Nanobody variants against a BrnT family toxin from Dyadobacter

The target is a BrnT family toxin from Dyadobacter, and the sequence used here may be one domain of the protein. The binding site is a largely hydrophobic patch of beta strands, bordered by loops and helices that offer polar side chains and backbone groups. The binder is a 124-residue nanobody (VHH).

Target sequence: MRFEWDDNNLRHIILDYPERGNKVEEIESVFDDPNLVIQAGRRNQWEQRFEAVGRGNSQILKVVIFTVNHGVIRPISCWSANKQTIRYYYENIQDK

Starting nanobody: EVQLVESGGGLVKPGGSLRLSCAASGFTVSKRTMAWFRQAPGKEREFVSAITKDGSTQYADSVKGRFTISRDNAKNSLYLQMNSLRAEDTAVYYCAATLLPNVDLRNKDNYLYWGQGTLVTVSS

Here is the predicted structure of the unmutated complex.
Amino acid sequence: MRFEWDDNNLRHIILDYPERGNKVEEIESVFDDPNLVIQAGRRNQWEQRFEAVGRGNSQILKVVIFTVNHGVIRPISCWSANKQTIRYYYENIQDK
Amino acid sequence: EVQLVESGGGLVKPGGSLRLSCAASGFTVSKRTMAWFRQAPGKEREFVSAITKDGSTQYADSVKGRFTISRDNAKNSLYLQMNSLRAEDTAVYYCAATLLPNVDLRNKDNYLYWGQGTLVTVSS
């Protein structure tokens, strides 16, 4: 699995929201969660965004907003899941 | 770490049959869209078949009626049964997976996980 990081998304995710404590390794590790859930996010004529819900290395359930370019994941935003999102995640584990 | 490992490729005569397998680890195949792609020498990797989480299937027009995609949840594996093989089916066959919802399943750029491929040669 491949990730794209550049000055723009590093600034937005890591530097612009220091209170979130986001780290590159933690964000990437979300995509290794065997129970990872992905939903469609915002769509326009130039891009489709997706929302990943999963546990990274910290064991905290995270929401990662991302795009996919030629099979490469480009993270855009990351924050800790709220109560409703946590419930959704666990319902998907129990489903079937 | 997710791994997809293809097997079952080989040399077969036109009109023959071959069954490809893809063993998955690091996720559950029944909870993903799984697909087969193939790449002939000098050509772009092209869509062959996909099976969605709910069991719906798609096939490239060139393989409809000859190839069957399936999965075995107990073995966490994906299969491609290839019948009535033709010289044009000669390619490296790749197993792929995606979790992206509502995407074009025929587009290789929507697949996040790939195997290393298995060679199928159809020759007299």

All the structures and outcomes described here are computed predictions, and none comes from an experiment. Residues are numbered sequentially along each chain, not by an antibody scheme.

The starting nanobody engages mainly through CDR3. Its Leu99, Leu100, Pro101 and Val103 cover the area around target Ile38 and Phe50, while its Asp109, Leu112 and Tyr113 reach target His70, Ile73 and Met1, respectively. Each design is made from the parent, meaning the best design so far. Mutations are always in the nanobody.

1. Leu99Phe and Leu100Ala change two neighboring CDR3 leucines. Leu99 rests on target Leu36 and Ile38, and Leu100 on target Phe50, Phe66 and Val68. Computed binding goes down sharply, and no reliable bound arrangement emerges. Alanine probably leaves the hydrophobic patch uncovered, and phenylalanine may crowd its neighbors, but the two effects can't be separated.

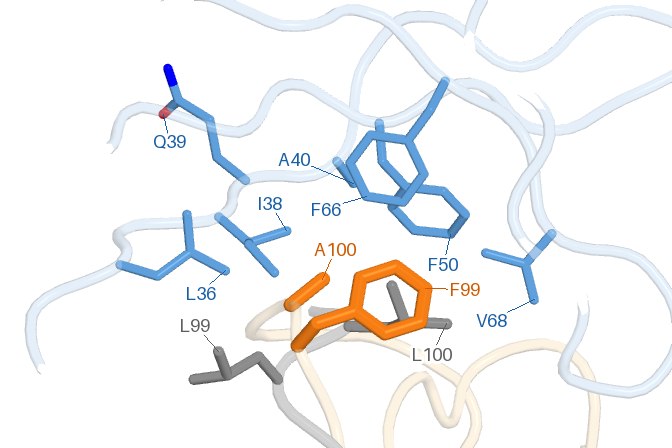
Leu99Phe and Leu100Ala near target Leu36, Ile38, Phe50, Phe66 and Val68, with old side chains in gray, new ones in orange and target residues in blue. These views use one predicted model apiece and draw its polar contacts as dashes; a bond that most other predictions lack is treated as absent in the text.

2. Asp109Leu and Leu112Val lie further along CDR3. Asp109 sits against target His70, hydrogen bonds to it, and makes a backbone-to-backbone hydrogen bond with target Gly71. Leu112 contacts target Val68 and Ile73. Computed binding falls a long way, leaving the nanobody's placement uncertain. Leucine has no side-chain group for hydrogen bonding and valine has a shorter reach than leucine, so either mutation could be responsible.

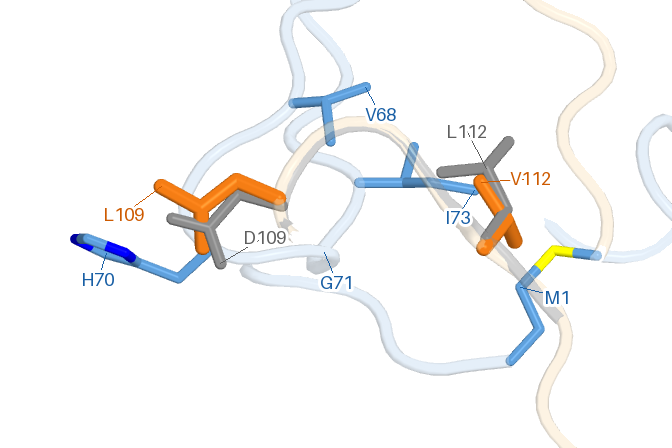
Asp109Leu and Leu112Val laid onto the parent's pose, beside target Val68, His70, Gly71 and Ile73.

3. Lys31Arg in CDR1 comes with Leu99Asn in CDR3. Lys31 only grazes target Asn92 and Ile93, while Leu99 lies on target Leu36 and Ile38. Computed binding goes up, and this design becomes the parent. Arg31 stays peripheral, brushing the same residues plus target Asp95. Asn99 keeps the Ile38 contact and hydrogen bonds to the backbone of target Leu36. A small polar side chain plausibly suits this edge of the patch, where backbone is accessible, though this pair alone can't assign the credit.

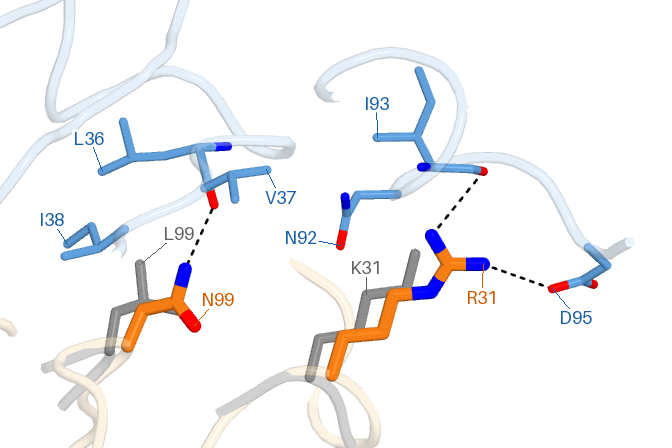
Lys31Arg and Leu99Asn with target Leu36, Ile38, Asn92, Ile93 and Asp95.

4. Asn99Tyr and Pro101Tyr put two aromatic rings into CDR3. Asn99 has the contacts just described, and Pro101 fits against target Ile38, Gln39, Ala40 and Phe50. The result is a large drop in computed binding, with no dependable pose to inspect. The rings may be too bulky, and losing proline may also loosen the loop.

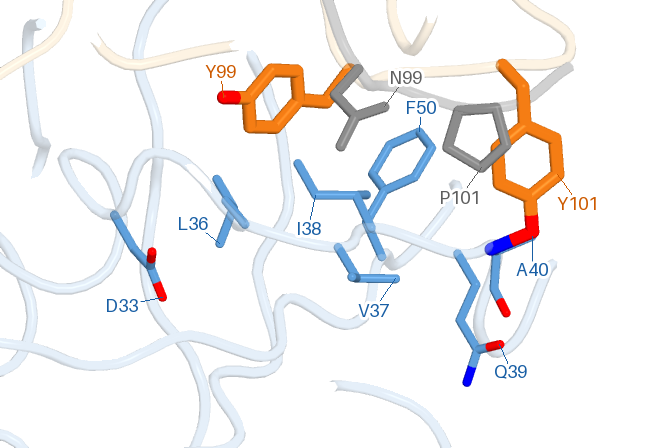
Asn99Tyr and Pro101Tyr near target Leu36, Ile38, Gln39, Ala40 and Phe50.

5. Gly26Phe and Arg32Lys are both in CDR1. Gly26 lightly touches target Pro34, and Arg32 hydrogen bonds to that residue's backbone. Computed binding is essentially unchanged, so the parent stays. Phe26 skims target Asp32 and Pro34, while Lys32 keeps only a faint contact with Pro34. Either the hydrogen bond is worth little or the added ring offsets its loss.

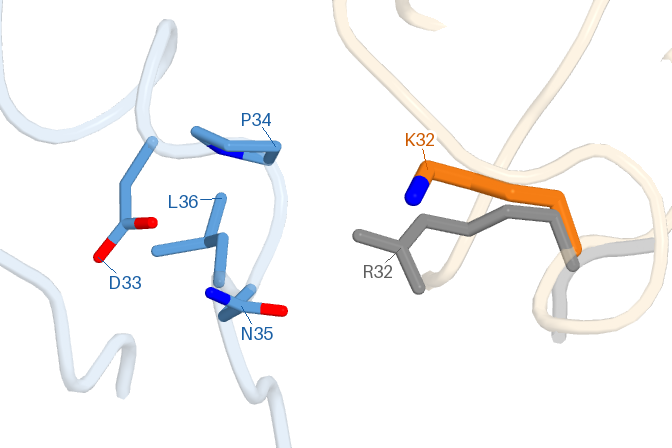
Arg32Lys beside target Asp33, Pro34, Asn35 and Leu36.

6. Gly26Met is paired with Tyr113Ile, at the end of CDR3. Gly26 just reaches target Pro34, while Tyr113 leans on target Met1 and hydrogen bonds to the backbone of target Phe31. Computed binding goes down steeply, and the complex can't be modelled with confidence. Beta-branched isoleucine might distort the base of CDR3, or methionine might disturb CDR1.

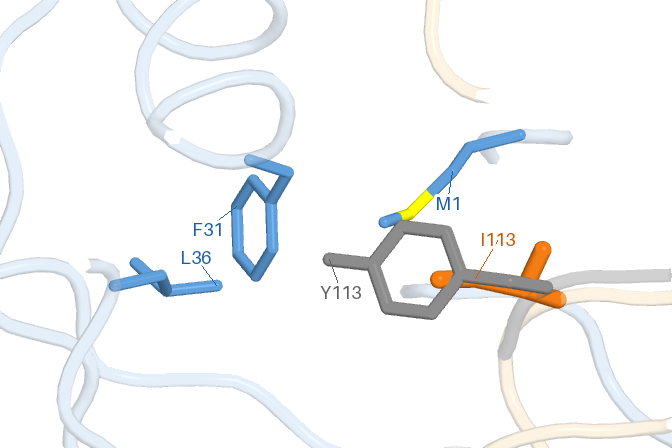
Tyr113Ile with target Met1, Phe31 and Leu36.

7. Thr52Ser in CDR2 and Asn102Gly in CDR3 replace residues that make no consistent contact with the target. Computed binding rises, and both mutations pass into the new parent. Neither new residue has a steady target contact, and nanobody Asn99 loses its hydrogen bond to target Leu36, so contacts don't explain the gain. Glycine might let the loop turn more easily between Pro101 and Val103, but neither mutation is tested alone.

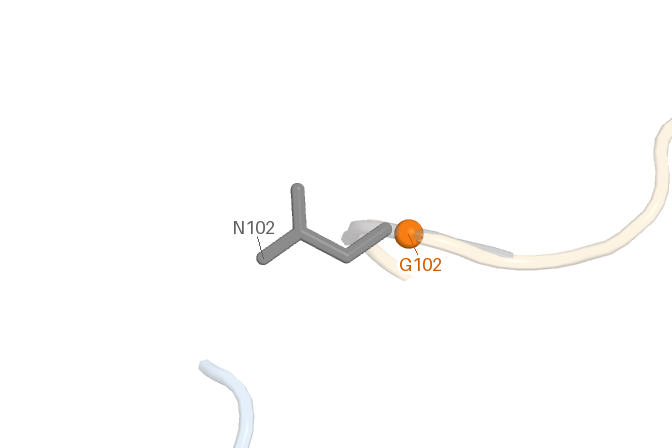
Asn102Gly, with no target residue close enough to be drawn.

8. Phe27Tyr in CDR1 accompanies Pro101Tyr. Phe27 has a glancing contact with target Pro34, and Pro101 sits against target Ile38, Gln39, Ala40 and Phe50. Computed binding ends up far below the parent's, and no convincing pose is found. Pro101Tyr is shared with design 4, which makes it the likelier cause.

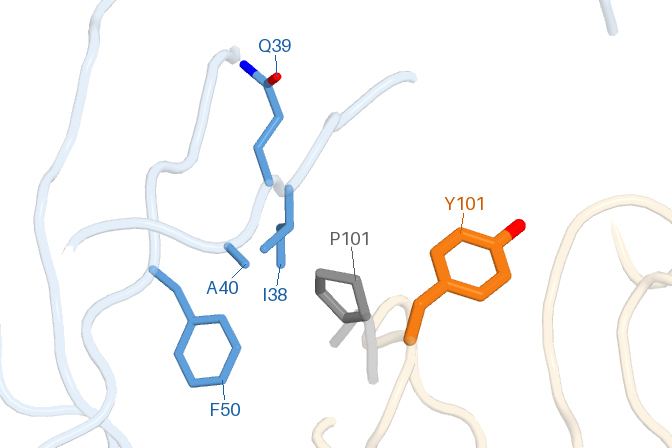
Pro101Tyr laid onto the parent's pose, near target Ile38, Gln39, Ala40 and Phe50.

9. Asn99Leu, on its own, restores the starting residue at a position that now contacts only target Ile38. Computed binding goes down, even though Leu99 touches both Leu36 and Ile38 of the target. Asparagine is therefore favored even in a parent that lacks its backbone hydrogen bond. Perhaps a partly exposed position suits an amide, or asparagine helps shape the loop.

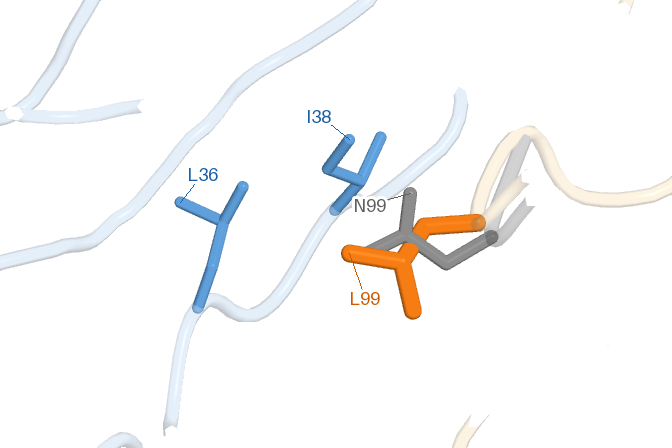
Asn99Leu beside target Leu36 and Ile38.

10. Arg31Gly and Asp109Ser each remove a charge. In this parent, Arg31 lies against target Lys96, which is also positive, and Asp109 holds target His70 and Gly71. Computed binding is lower. Gly31 has no lasting contact, while nanobody Val2 gains one with target Asp32. Ser109 still touches His70 and keeps the backbone bond to Gly71, but the hydrogen bond to His70 is gone. That loss is a plausible cause, though glycine in CDR1 may contribute.

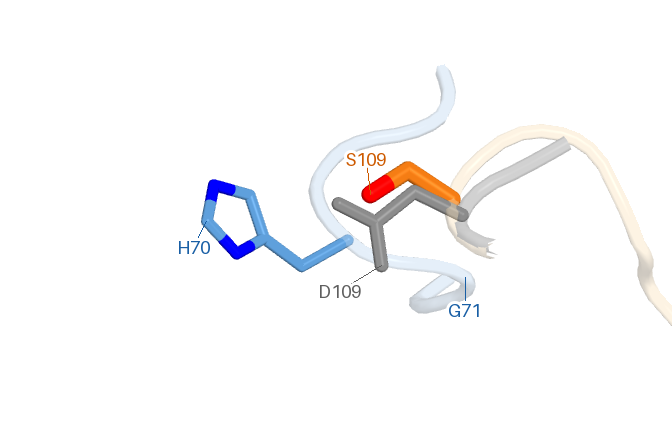
Asp109Ser with target His70 and Gly71.

11. Arg32Ile is combined with Asn99Leu. Arg32 now only brushes target Pro34 and Leu36, and Asn99 touches target Ile38. The pair takes computed binding down. Ile32 makes no regular target contact, and Leu99 again covers Leu36 and Ile38. Since Asn99Leu is unfavorable alone, this says little about position 32.

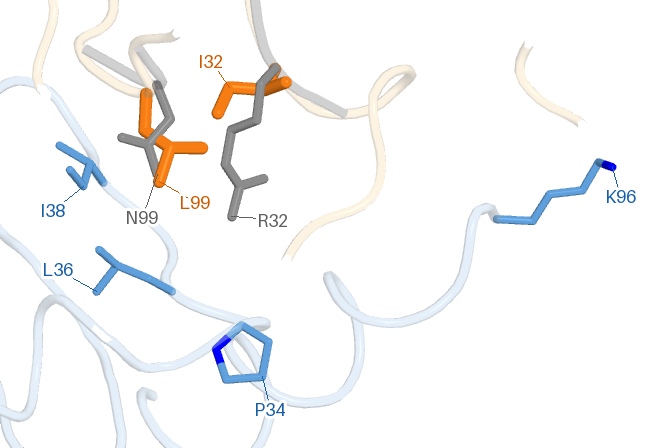
Arg32Ile and Asn99Leu with target Pro34, Leu36, Ile38 and Lys96.

12. Leu100Trp and Asp109Leu alter two separate parts of CDR3. Leu100 nestles among target Ile38, Phe50, Phe66 and Val68, and Asp109 bonds to target His70 and Gly71. Computed binding drops heavily, without a trustworthy pose. Tryptophan may be too large for the space leucine fills, but Asp109Leu also appears in design 2 and could account for the drop itself.

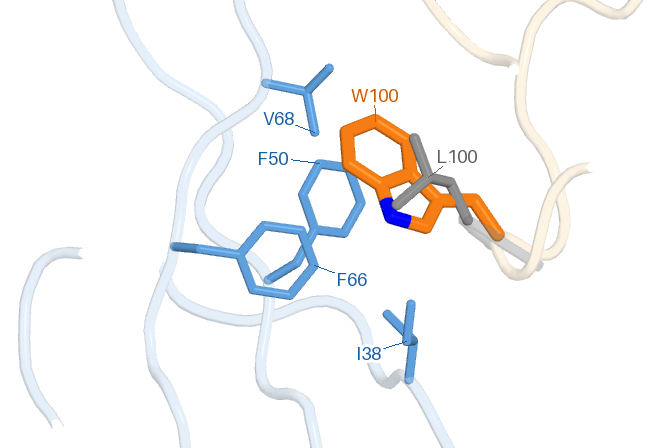
Leu100Trp laid onto the parent's pose, among target Ile38, Phe50, Phe66 and Val68.

13. Thr33Ile in CDR1 and Asn107Asp in CDR3 change residues with no persistent target contact. Computed binding goes down. The replacements don't engage the target either, so the contacts offer no explanation. An indirect effect on loop shape is possible.

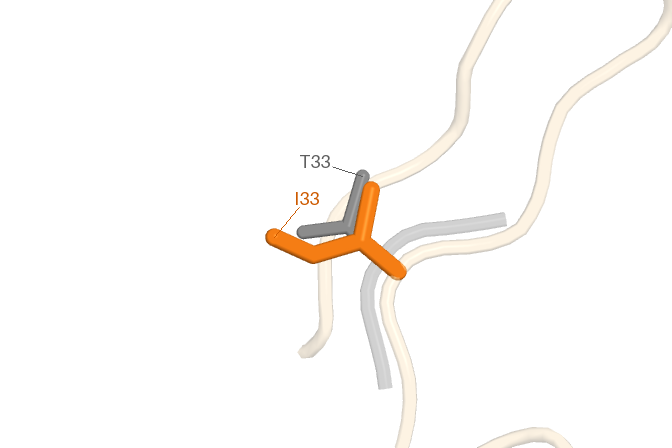
Thr33Ile, with no target residue near enough to show.

14. Pro101Asn alone replaces the proline that meets target Ile38, Gln39, Ala40 and Phe50. There is a steep fall in computed binding, and the nanobody no longer has a well-defined position on the target. Here the loss belongs to one mutation. Proline probably supplies both a compact nonpolar surface and a backbone constraint that positions nanobody Leu100, and asparagine offers neither.

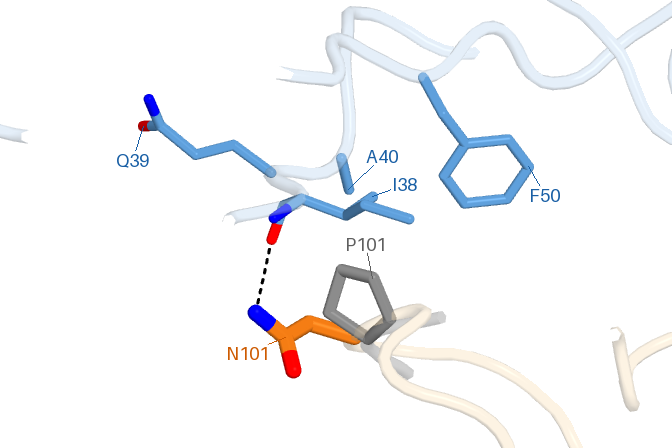
Pro101Asn facing target Ile38, Gln39, Ala40 and Phe50.

15. Leu100Asp comes with Asp109Glu. Leu100 occupies the hydrophobic patch around target Phe50 and Phe66, and Asp109 pairs with target His70 and Gly71. Computed binding goes far down, and the nanobody is modelled in a different pose. There, Asp100 forms a salt bridge with target Arg20, hydrogen bonds to Ser77 and touches Trp79. Glu109 makes a salt bridge and a backbone hydrogen bond with target Arg49, close to the like-charged Glu47. Burying a carboxylate in the original patch would probably be costly, which may explain the move. New salt bridges in a displaced pose need not signal improvement.

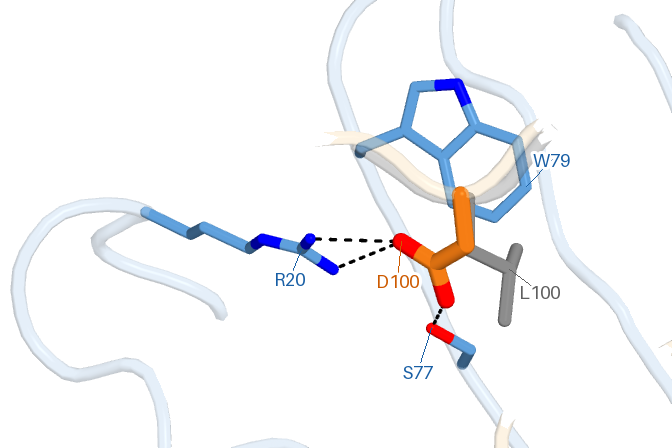
Leu100Asp with the parent laid onto the new pose, near target Arg20, Ser77 and Trp79.

16. Arg31Lys and Asn99Leu undo the mutations of design 3. Arg31 lies against target Lys96, and Asn99 against target Ile38. Computed binding declines. Lys31 hydrogen bonds to the backbone of target Asn92 and Ile93, and Leu99 contacts target Leu36 and Ile38. The outcome resembles that of Asn99Leu alone, so the new hydrogen bonds apparently don't compensate, and any advantage of arginine over lysine remains unproven.

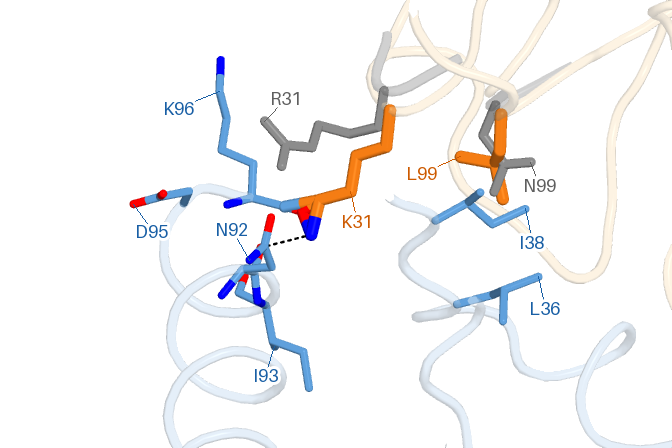
Arg31Lys and Asn99Leu near target Leu36, Ile38, Asn92, Ile93 and Lys96.

17. Pro101Val puts a small branched side chain where proline contacts target Ile38, Gln39, Ala40 and Phe50. Computed binding goes down, though less than with asparagine. Val101 keeps Gln39 and Ala40 but loses Ile38 and Phe50. A compact nonpolar residue seems to do part of proline's job, without matching its shape or rigidity.

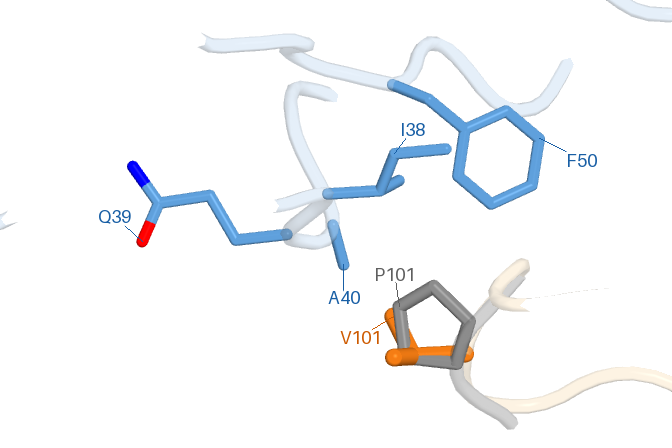
Pro101Val beside target Ile38, Gln39, Ala40 and Phe50.

18. Tyr113Leu replaces the tyrosine that touches target Met1 and hydrogen bonds to the backbone of target Phe31. Computed binding goes up, and the mutation is kept. Leu113 has no stable target contact, but framework Val2 of the nanobody now rests on target Asp32. That contact also appears in design 10, so it is at most a partial explanation. Leucine may let the base of CDR3 settle better. Isoleucine in design 6 differs in branching next to the backbone, and it also comes with a second mutation.

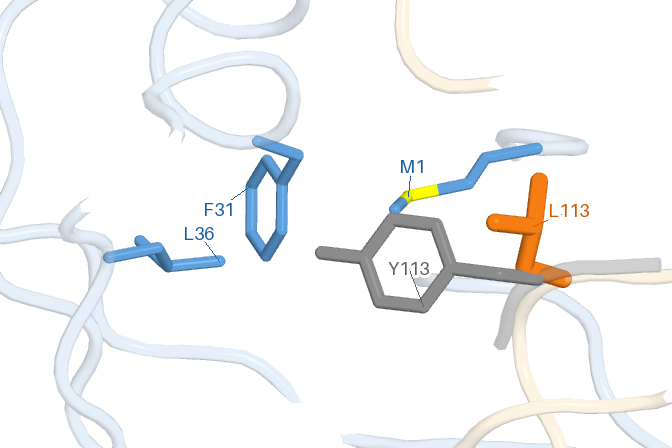
Tyr113Leu with target Met1, Phe31 and Leu36.

Design 18 is the best overall, carrying Lys31Arg, Thr52Ser, Leu99Asn, Asn102Gly and Tyr113Leu. Its computed binding is far above that of the starting nanobody, and its interface is predicted with moderate confidence.

Final nanobody: EVQLVESGGGLVKPGGSLRLSCAASGFTVSRRTMAWFRQAPGKEREFVSAISKDGSTQYADSVKGRFTISRDNAKNSLYLQMNSLRAEDTAVYYCAATNLPGVDLRNKDNYLLWGQGTLVTVSS

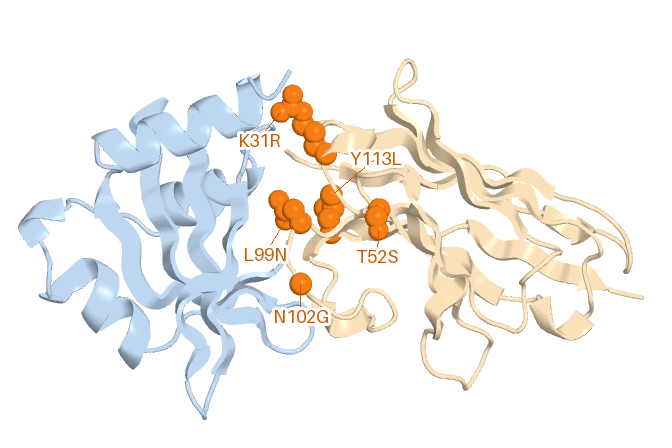
The whole final complex, with the target in pale blue, the nanobody in pale orange and the side chains that differ from the start as orange spheres.

Against this target, the predictions favor a CDR3 that covers the hydrophobic strands with modestly sized nonpolar side chains. Nanobody Leu100 lies among target Ile38, Phe50, Phe66 and Val68, with Pro101 beside it, Val103 on target Phe50, and Leu112 on target Val68 and Ile73. The evidence is clearest for Pro101, since Leu100 and Leu112 change only in pairs and Val103 is never varied.

At the edges, the predictions favor short polar side chains: Asn99 over leucine next to target Ile38, and Asp109 hydrogen bonding to target His70. They also prefer leucine to tyrosine at nanobody position 113, and Ser52 together with Gly102, although none of these three steadily touches the target. CDR1 looks peripheral, with Arg31 hydrogen bonding to the backbone of target Ile93 in the final model.

The changes to avoid are replacing Pro101 and, on the evidence of paired mutations, putting aromatic rings at 99, a tiny, very large or charged residue at 100, or a residue at 109 that gives up the hydrogen bond to target His70. Extra contacts alone are a poor guide to whether computed binding will go up.